# Mutating a minibinder against a bacterial pirin domain protein

The target is a bacterial pirin N-terminal domain-containing protein.

Target sequence: MLMFHHRDRRGAFDHGWLKTYHSFSFGEFYDPNRMRFRTLRVMNEDYVLPGQGFGMHPHRDMEILTYVISGSIEHRDSLGSRGVISAGEWQRMTAGSGILHSEYNPSSEEQLHLYQIWLLPNQKGLPPSYEQRVFAPLEQTGWRWIASIDGRNDSLKIHQDSSLLRGRIDAGQTLHHPLAAGRGAWVQAVAGDLVVNGQRLLPGDGLAVEDESQLELVATVDSEVLAFDLA

Starting binder sequence: DIKKILEEVLKKLIKSLIKMLKAFIEYLKDILNDKDLDEEEKEEEIEEFLEEFKEDFFISLDRHLKELKNIEEDEEEEDSR

Computed backbone of the complex, before any changes:
């Protein structure tokens, strides 16, 4: 069963310094039919002007991943962690028992484009932590493991039975991901033009997948996706 | 007119906050009326939703206040020319 989430049906807000799109209910966007998909609670696509960002704010009991599409973002937190990630790079923050952090675009000239992702943790009160990672580039059609419960394939460790994979699919090629019985998937189109299990996706589109034995991704042009394999 | 622009952003903020409070109240009513939840489950759902609402409320407030600040700063730069 496929549920298509058209990019134009996201909660869209323009504050000048921030343009943001919410796939699920978040902030002032509320849709009781789109609170989450399984453990995936937030899928936000943000554009942040140079020098702008989010001041110190709290999180608790959440697994938070940030993916920079273009530009750079600087993270600072109450644990004393500081980090800058740039295009193609990832960070994971486990909020656990509580953390304060800020996130801003450190460039004076370049706009920041990113995805921010929240996954519900499998237990409350975990020790807060922060990690960032630069993954080896995909040189051909295939998957890069980004996050998993056990850190397999050199992925970031998250505290939920979920896996996040970054997919590259070259034009005219097909990529597959098997889904075990009872698992669901969310596919987020980041770039290109592709068909997932018969549903066309363009950048910003999402697809919720249930009761399927696999993901089949067929690219019309060079494409990039984020695939979530969810309990 | 700068004053008119600031008034529109403030109206947008007020509308947003009111909409959030209405949605919050409706969700609380749904939890309280859920026949499949016992009292302990209802209390747990309410507590979790309150934490999410506080985050959403703060996020919305911060975004709009920062928008107002940016307009105010642009006006000051224009006046100093």
């Amino acid at each position: 069963m496929l549920m298509f989430h058209h990019r134009d049906r996201r909660g869209a807000f323009d504050h000048g310094w921030l343009k943001t799109y919410h796939s699920f209910s978040f902030g002032e966007f509320y849709d009781p039919n789109r609170m989450r998909f399984r453990t995936l609670r937030v899928m936000n696509e943000d554009y942040v002007l140079p020098g702008q960002g989010f001041g110190m704010h709290p999180h608790r009991d959440m697994e938070i991943l940030t993916y920079v599409i273009s530009g750079s973002i600087e993270h600072r937190d109450s644990l004393g962690s500081r980090g800058v990630i740039s295009a193609g790079e990832w960070q994971r923050m486990t909020a656990g028992s509580g953390i304060l952090h800020s996130e801003y675009n450190p460039s004076s000239e370049e706009q920041l484009h990113l995805y921010q992702i929240w996954l519900l943790p499998n237990q409350k009160g975990l020790p807060p932590s922060y990690e960032q990672r630069v993954f080896a580039p995909l040189e051909q059609t295939g998957w890069r493991w980004i996050a998993s419960i056990d850190g397999r394939n050199d992925s970031l460790k998250i505290h939920q039975d979920s896996s996040l994979l970054r997919g590259r699919i070259d034009a005219g090629q097909t990529l597959h991901h098997p889904l075990a019985a009872g698992r669901g998937a969310w596919v987020q189109a980041v770039a290109g033009d592709l068909v997932v299990n018969g549903q066309r996706l363009l950048p910003g589109d999402g697809l919720a997948v249930e009761d399927e034995s696999q993901l089949e991704l067929v690219a019309t042009v060079d494409s990039e996706v984020l695939a979530f394999d969810l309990a | 007119d700068i004053k008119k622009i600031l008034e529109e952003v403030l109206k947008k903020l007020i509308k947003s906050l009111i909409k959030m409070l209405k949605a919050f109240i409706e969700y609380l009513k749904d939890i309280l009326n859920d026949k499949d939840l016992d009292e302990e489950e209802k209390e747990e759902e309410i507590e979790e939703f309150l934490e999410e609402f506080k985050e959403d409320f703060f996020i919305s407030l911060d975004r709009h206040l920062k928008e107002l600040k940016n307009i105010e700063e642009d006006e000051e730069e224009e006046d100093s020319r």

All structures and binding outcomes here come from computational prediction, and none has been measured.

## Round 1: A23L/E67D

A23L/E67D is expected to be a much weaker binder than the starting design. Originally, A23 on the binder's first helix rests against target Y30, while E67 on the second hydrogen-bonds to target H15. The shorter aspartate may fall short of that histidine, but the variant has no reliable placement to check this against. Both mutations are dropped.

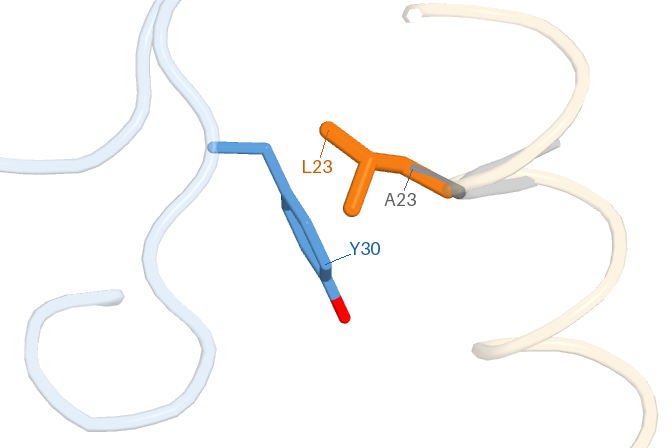
A23L overlaid on the earlier pose beside target Y30, with the old side chain gray, the new one orange and target residues blue. Throughout, dashed lines are the polar contacts of just the one model drawn; the discussion ignores those that don't recur across predictions.

## Round 2: M20R/F58M

With M20R/F58M, predicted binding is essentially unchanged. M20, on the first helix, lies against the target loop at G27 and E28. Arginine only grazes target F29 and Y30, and binder S16 loses its hydrogen bond to E28. Neither residue at binder position 58 makes a lasting contact. The starting design stays.

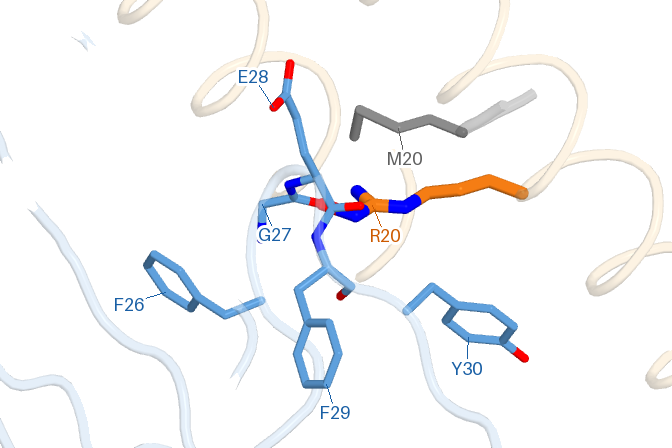
M20R beside target residues F26 through Y30.

## Round 3: M20N/F58Q

A much weaker binder is expected from M20N/F58Q, which cannot be placed reliably. Both mutations trade hydrophobic side chains for polar amides. Since the previous round gave up M20's packing on target G27 and E28 at no apparent cost, that loss alone is an unconvincing explanation. The pair is discarded.

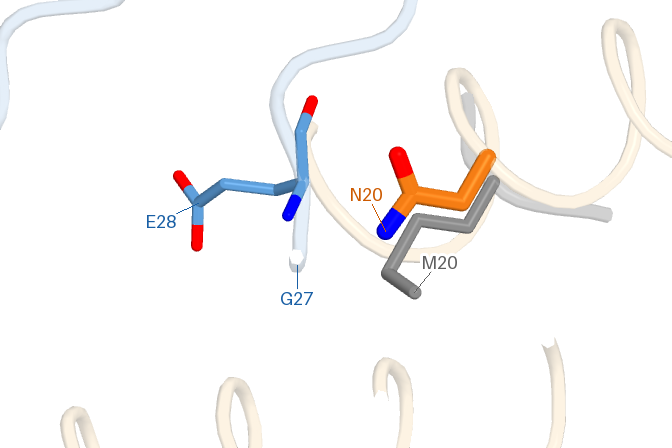
M20N overlaid on the earlier pose near target G27 and E28.

## Round 4: E52K/D56E/F58P

This triple mutant, E52K/D56E/F58P, is expected to bind far more weakly and is rejected. In the starting design, E52 forms a salt bridge with target R41, and D56 lies against target F26 and hydrogen-bonds to the G27 backbone. Lysine would bring like charges together, and proline could break the second helix, though without a dependable pose both remain inferences.

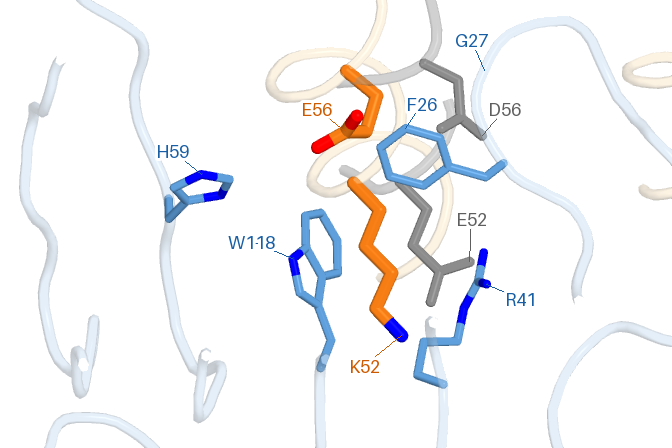
D56E and E52K overlaid on the earlier pose among target F26, G27, R41, H59 and W118.

## Round 5: R63L/N70Q

R63L/N70Q is expected to be a weaker binder, so it is set aside. Binder R63 nestles against target H15, W17 and L18 and hydrogen-bonds to H22, whereas N70 only brushes target W17 and Q52. Leucine lacks arginine's reach and polar tip, making it the likelier culprit, although the variant's pose is uncertain.

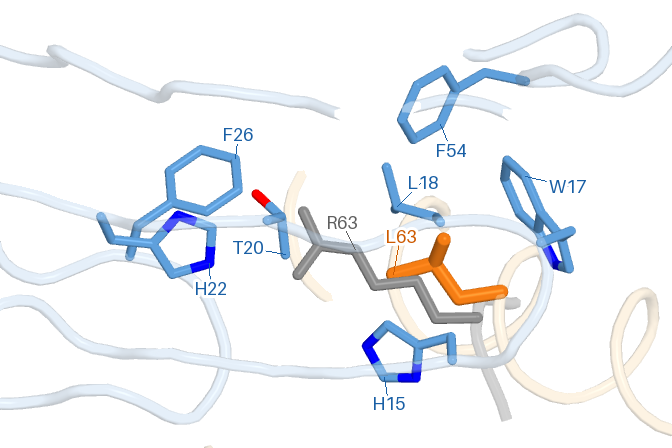
R63L among target H15, W17, L18, H22 and F26.

## Round 6: A23D/I59W/R63L

Predicted binding falls sharply with A23D/I59W/R63L, and no trustworthy pose emerges. Besides removing R63 again, it puts a charge beside target Y30 and a bulky indole where binder I59 meets target F26. Any of these could hurt. The starting design remains the best so far.

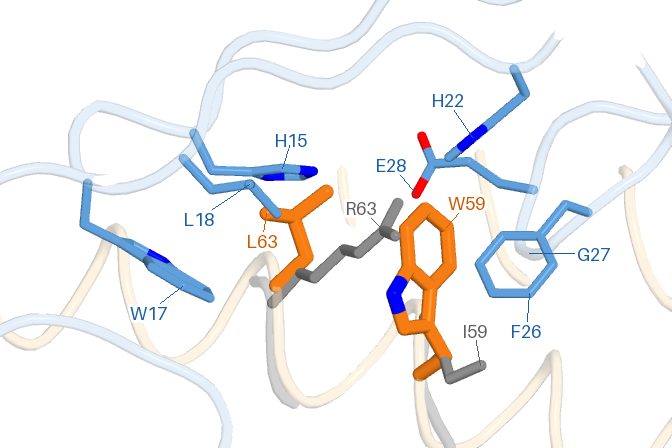
R63L and I59W overlaid on the earlier pose near target H15, W17, H22 and F26.

## Round 7: E48D/D62M

E48D/D62M is expected to be a stronger binder and becomes the best design so far. D48 preserves the salt bridge to target K124. D62 had no persistent partner, but methionine settles against target F54, G55 and H57, a patch suited to a flexible nonpolar chain. Binder Y27 also gains target M35, F58 gains H57, and D56 pairs with R41. M62 plausibly drives the gain, though it is not tested alone.

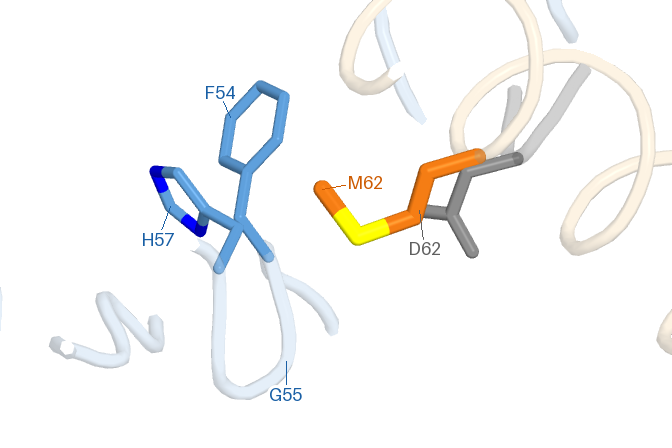
D62M beside target F54, G55 and H57.

## Round 8: S16Y/M20K/S60V

Against the new best design, S16Y/M20K/S60V is expected to be a much weaker binder. Both binder serines donate hydrogen bonds to target E28. Tyrosine and valine merely lean on G27 and E28, while K20 scarcely reaches the loop. Covering a carboxylate while removing its partners is probably costly. None of these mutations is kept.

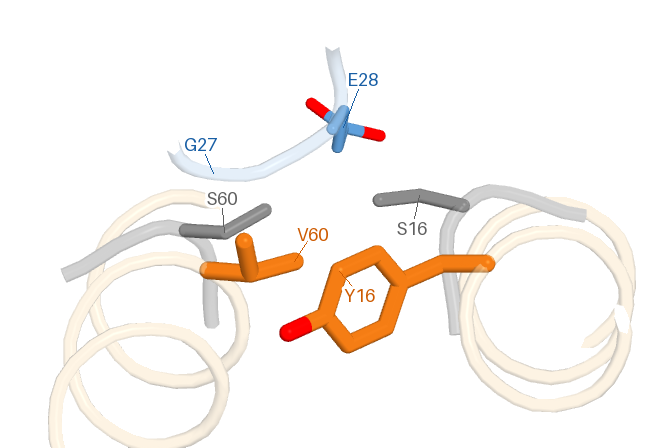
S16Y and S60V beside target G27 and E28.

## Round 9: E55P/R63E

A far weaker binder is also predicted for E55P/R63E, which is discarded. Binder E55 hydrogen-bonds to target H59 and the R60 backbone; proline gives up both, touches W118 instead and may strain the helix. E63 keeps the packing around target W17 but loses arginine's hydrogen bond to H22 and its salt bridge with E28, whose charge it now shares.

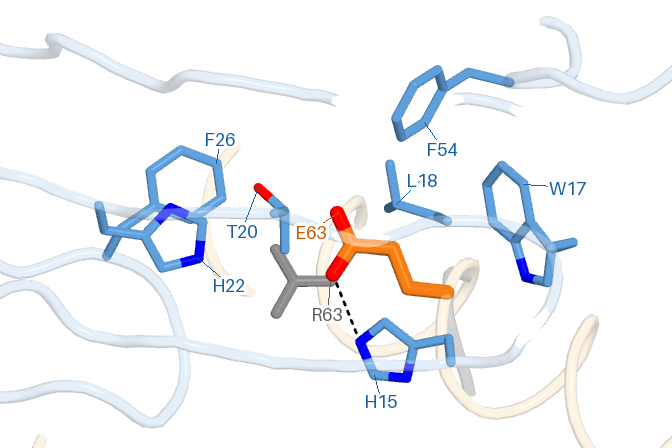
R63E among target H15, W17, L18, H22 and F54.

## Round 10: S16Y/D56N

S16Y/D56N is expected to bind more weakly than the best design so far. Y16 hydrogen-bonds to the target's G27 backbone instead of E28, and binder M20 moves from that stretch toward Y30, perhaps displaced by the ring. N56 retains its hydrogen bond to G27 but loses the salt bridge to target R41 and the contact with F26. The pair is not retained.

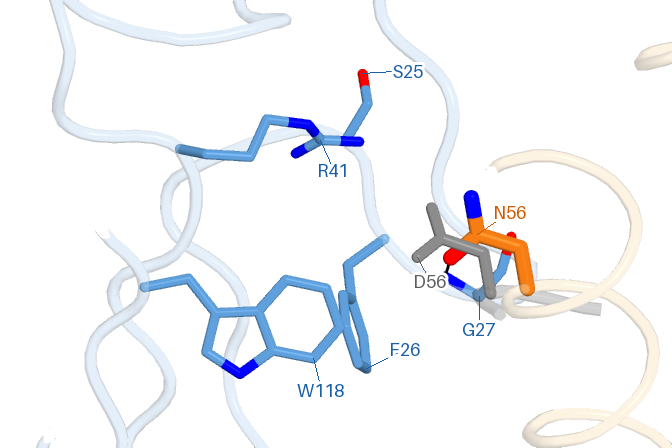
D56N near target F26, G27, R41 and W118.

## Round 11: K19Q/E26K/E51M

The prediction for K19Q/E26K/E51M is again a weaker binder, and it is dropped. Binder K19 lies against target E28, which the neutral glutamine hardly reaches. K26 still touches target Y30, while M51 loses glutamate's faint contact with target R60. The mutations may erode charge complementarity, but the contacts single out no cause.

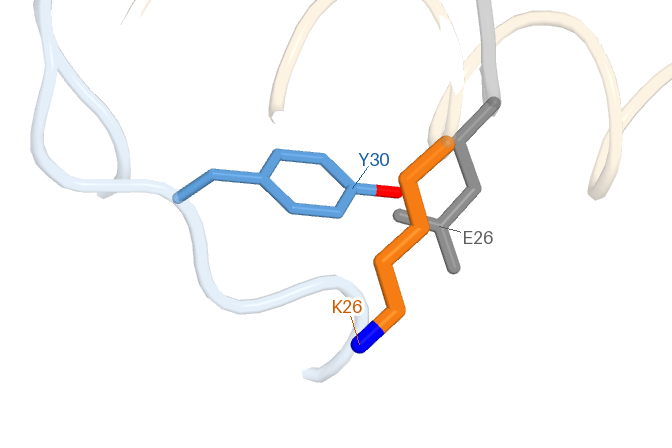
E26K beside target Y30.

## Round 12: E51M/K66W

E51M/K66W is expected to be a much weaker binder and is rejected. M51 now rests on target R60. Like the lysine it replaces, W66 touches target W17 and hydrogen-bonds to Q52, though it no longer packs against Q52. Binder R63 loses its hydrogen bond to target H15. These modest shifts do not explain so large a drop.

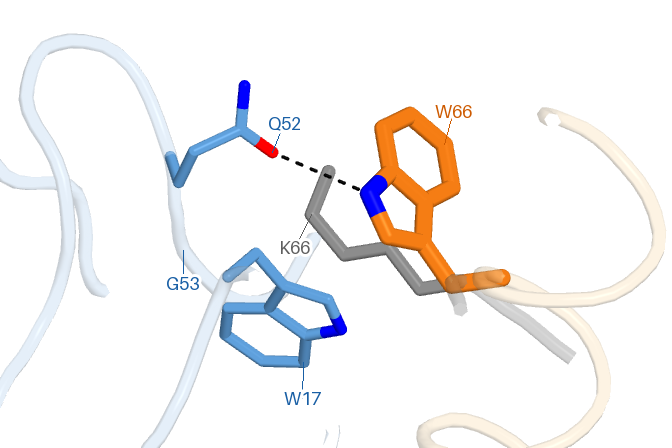
K66W beside target W17, Q52 and G53.

## Round 13: D48E/S60Y

With D48E/S60Y, the expected result is a far weaker binder with no reliable pose. Position 48 simply reverts to a glutamate that already paired with target K124. Suspicion therefore falls on Y60, which replaces a small hydrogen-bonding partner of target E28 with a ring that may not fit. Neither mutation is adopted.

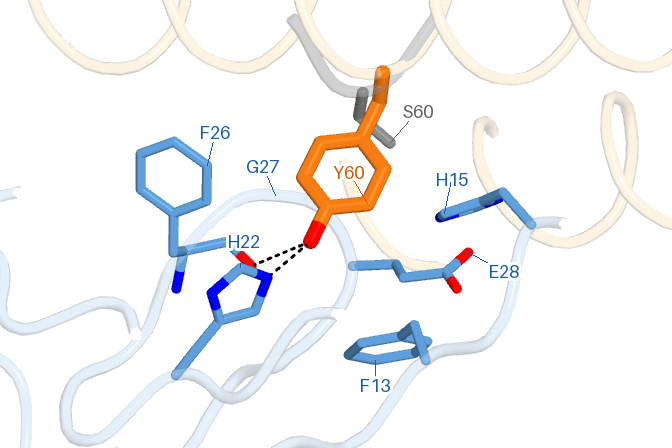
S60Y near target F13, H15, H22, F26 and E28.

## Round 14: A23L/E26L/R63K

A23L/E26L/R63K is expected to be a weaker binder. L23 maintains contact with target Y30, while L26 loses it. K63 preserves the packing around target W17 but not the hydrogen bonds to H15 and H22 or the salt bridge with E28. Positive charge alone seems unable to replace arginine's guanidinium group. The round 7 design stays.

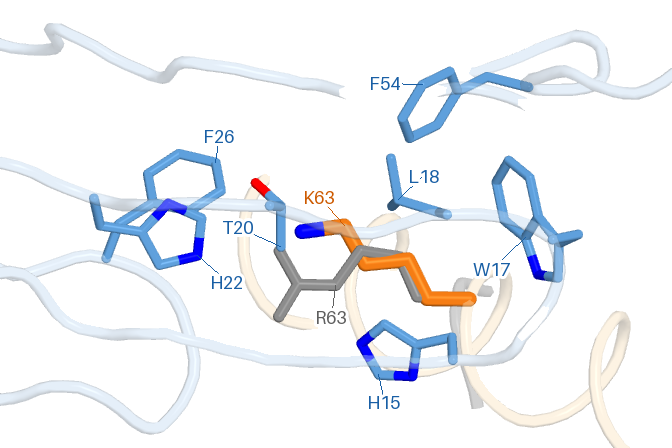
R63K among target H15, W17, L18, H22 and F54.

## Round 15: A23G/D56N/K66R

A stronger binder is expected from A23G/D56N/K66R, and all three mutations carry forward. R66 keeps lysine's contact with target W17 and its hydrogen bond to Q52, and adds hydrogen bonds to Y104 and the G53 backbone, as a broad guanidinium can. G23 largely withdraws from target Y30, and N56 keeps only its contact with F26. R66 is thus the likeliest contributor. D56N also appeared in the round 10 setback, so its own effect is unresolved.

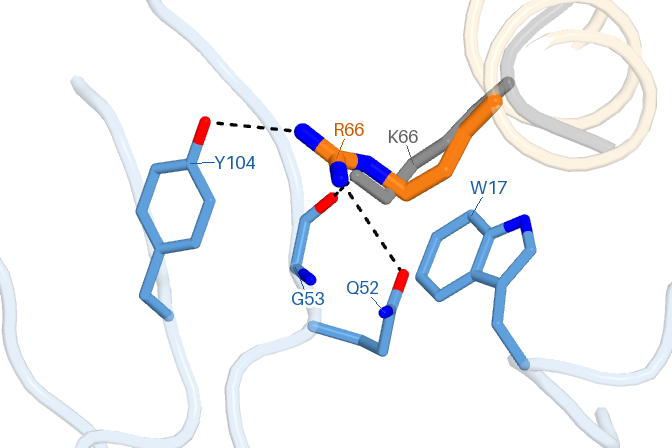
K66R among target W17, Q52, G53 and Y104.

## Round 16: M20L/E51R/F58Q

Compared with that design, M20L/E51R/F58Q is expected to be a weaker binder and is dropped. L20 still lies against target G27 and E28, and Q58 still meets target P58. R51, however, puts a positive charge near target R60 and K124, so repulsion is a reasonable suspect. Binder R66 also loses its hydrogen bond to the G53 backbone.

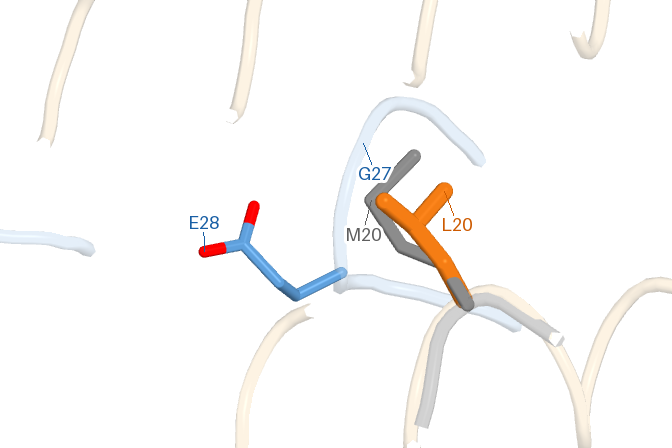
M20L beside target G27 and E28.

## Round 17: D30M/H64Y

D30M/H64Y is expected to be a stronger binder, and both mutations are kept. D30 only skims target Y30, whereas methionine finds a nonpolar partner in target P32. Y64 preserves histidine's packing against target H15 and extends a hydroxyl to hydrogen-bond with E28. Binder R63 also packs against target F54. Either mutation, or both, could account for the gain.

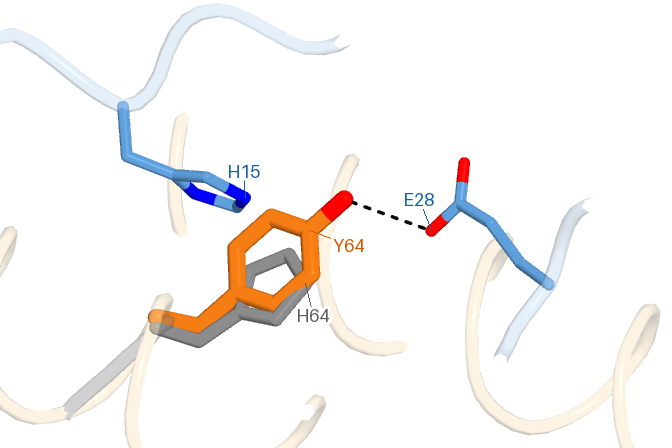
H64Y beside target H15 and E28.

## What the target wants from a binder

The best design overall carries A23G/D30M/E48D/N56 in place of D56, together with D62M/H64Y/K66R. It has a confidently modelled interface and is expected to be a much stronger binder than the starting design.

Final binder sequence: DIKKILEEVLKKLIKSLIKMLKGFIEYLKMILNDKDLDEEEKEEEIEDFLEEFKENFFISLMRYLRELKNIEEDEEEEDSR

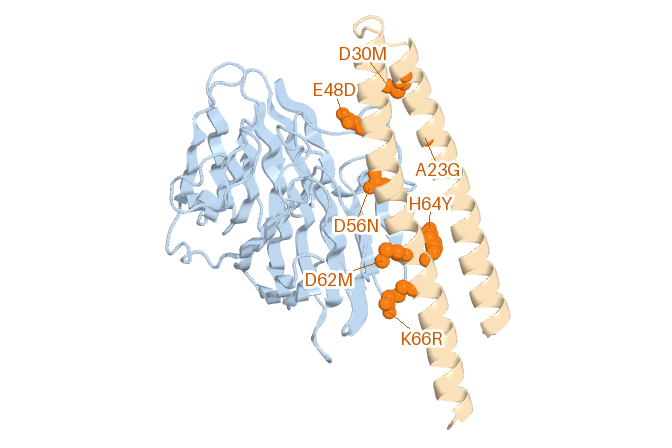
The final complex, with the target pale blue, the binder pale orange and side chains that differ from the start as orange spheres.

The predictions favor an interface carried mainly by the binder's second helix, although no mutation was tested alone. At its center, R63 combines packing around target W17 with a hydrogen bond to H22, and every variant replacing it fared worse. Nonpolar F58, I59 and M62 cover the target surface around F26, F54, H57 and P58. Beyond them, R66 reaches target G53 and Y104, E67 holds H15, and N70 meets Q52.

Acidic side chains suit binder positions 48, 51 and 52, opposite target K124, R60 and R41, and position 55, beside H59. Target E28 appears to want hydrogen-bond donors, with small serines favored at binder positions 16 and 60 and tyrosine at 64. Along the first helix, M20, Y27 and M30 supply packing against the target's loop residues between G27 and M35.

The predictions argue against prolines in the second helix, positive charges facing the target's basic patch, and bulky replacements for the serines beside E28. Each round that improved predicted binding left R63 in place and added contacts nearby.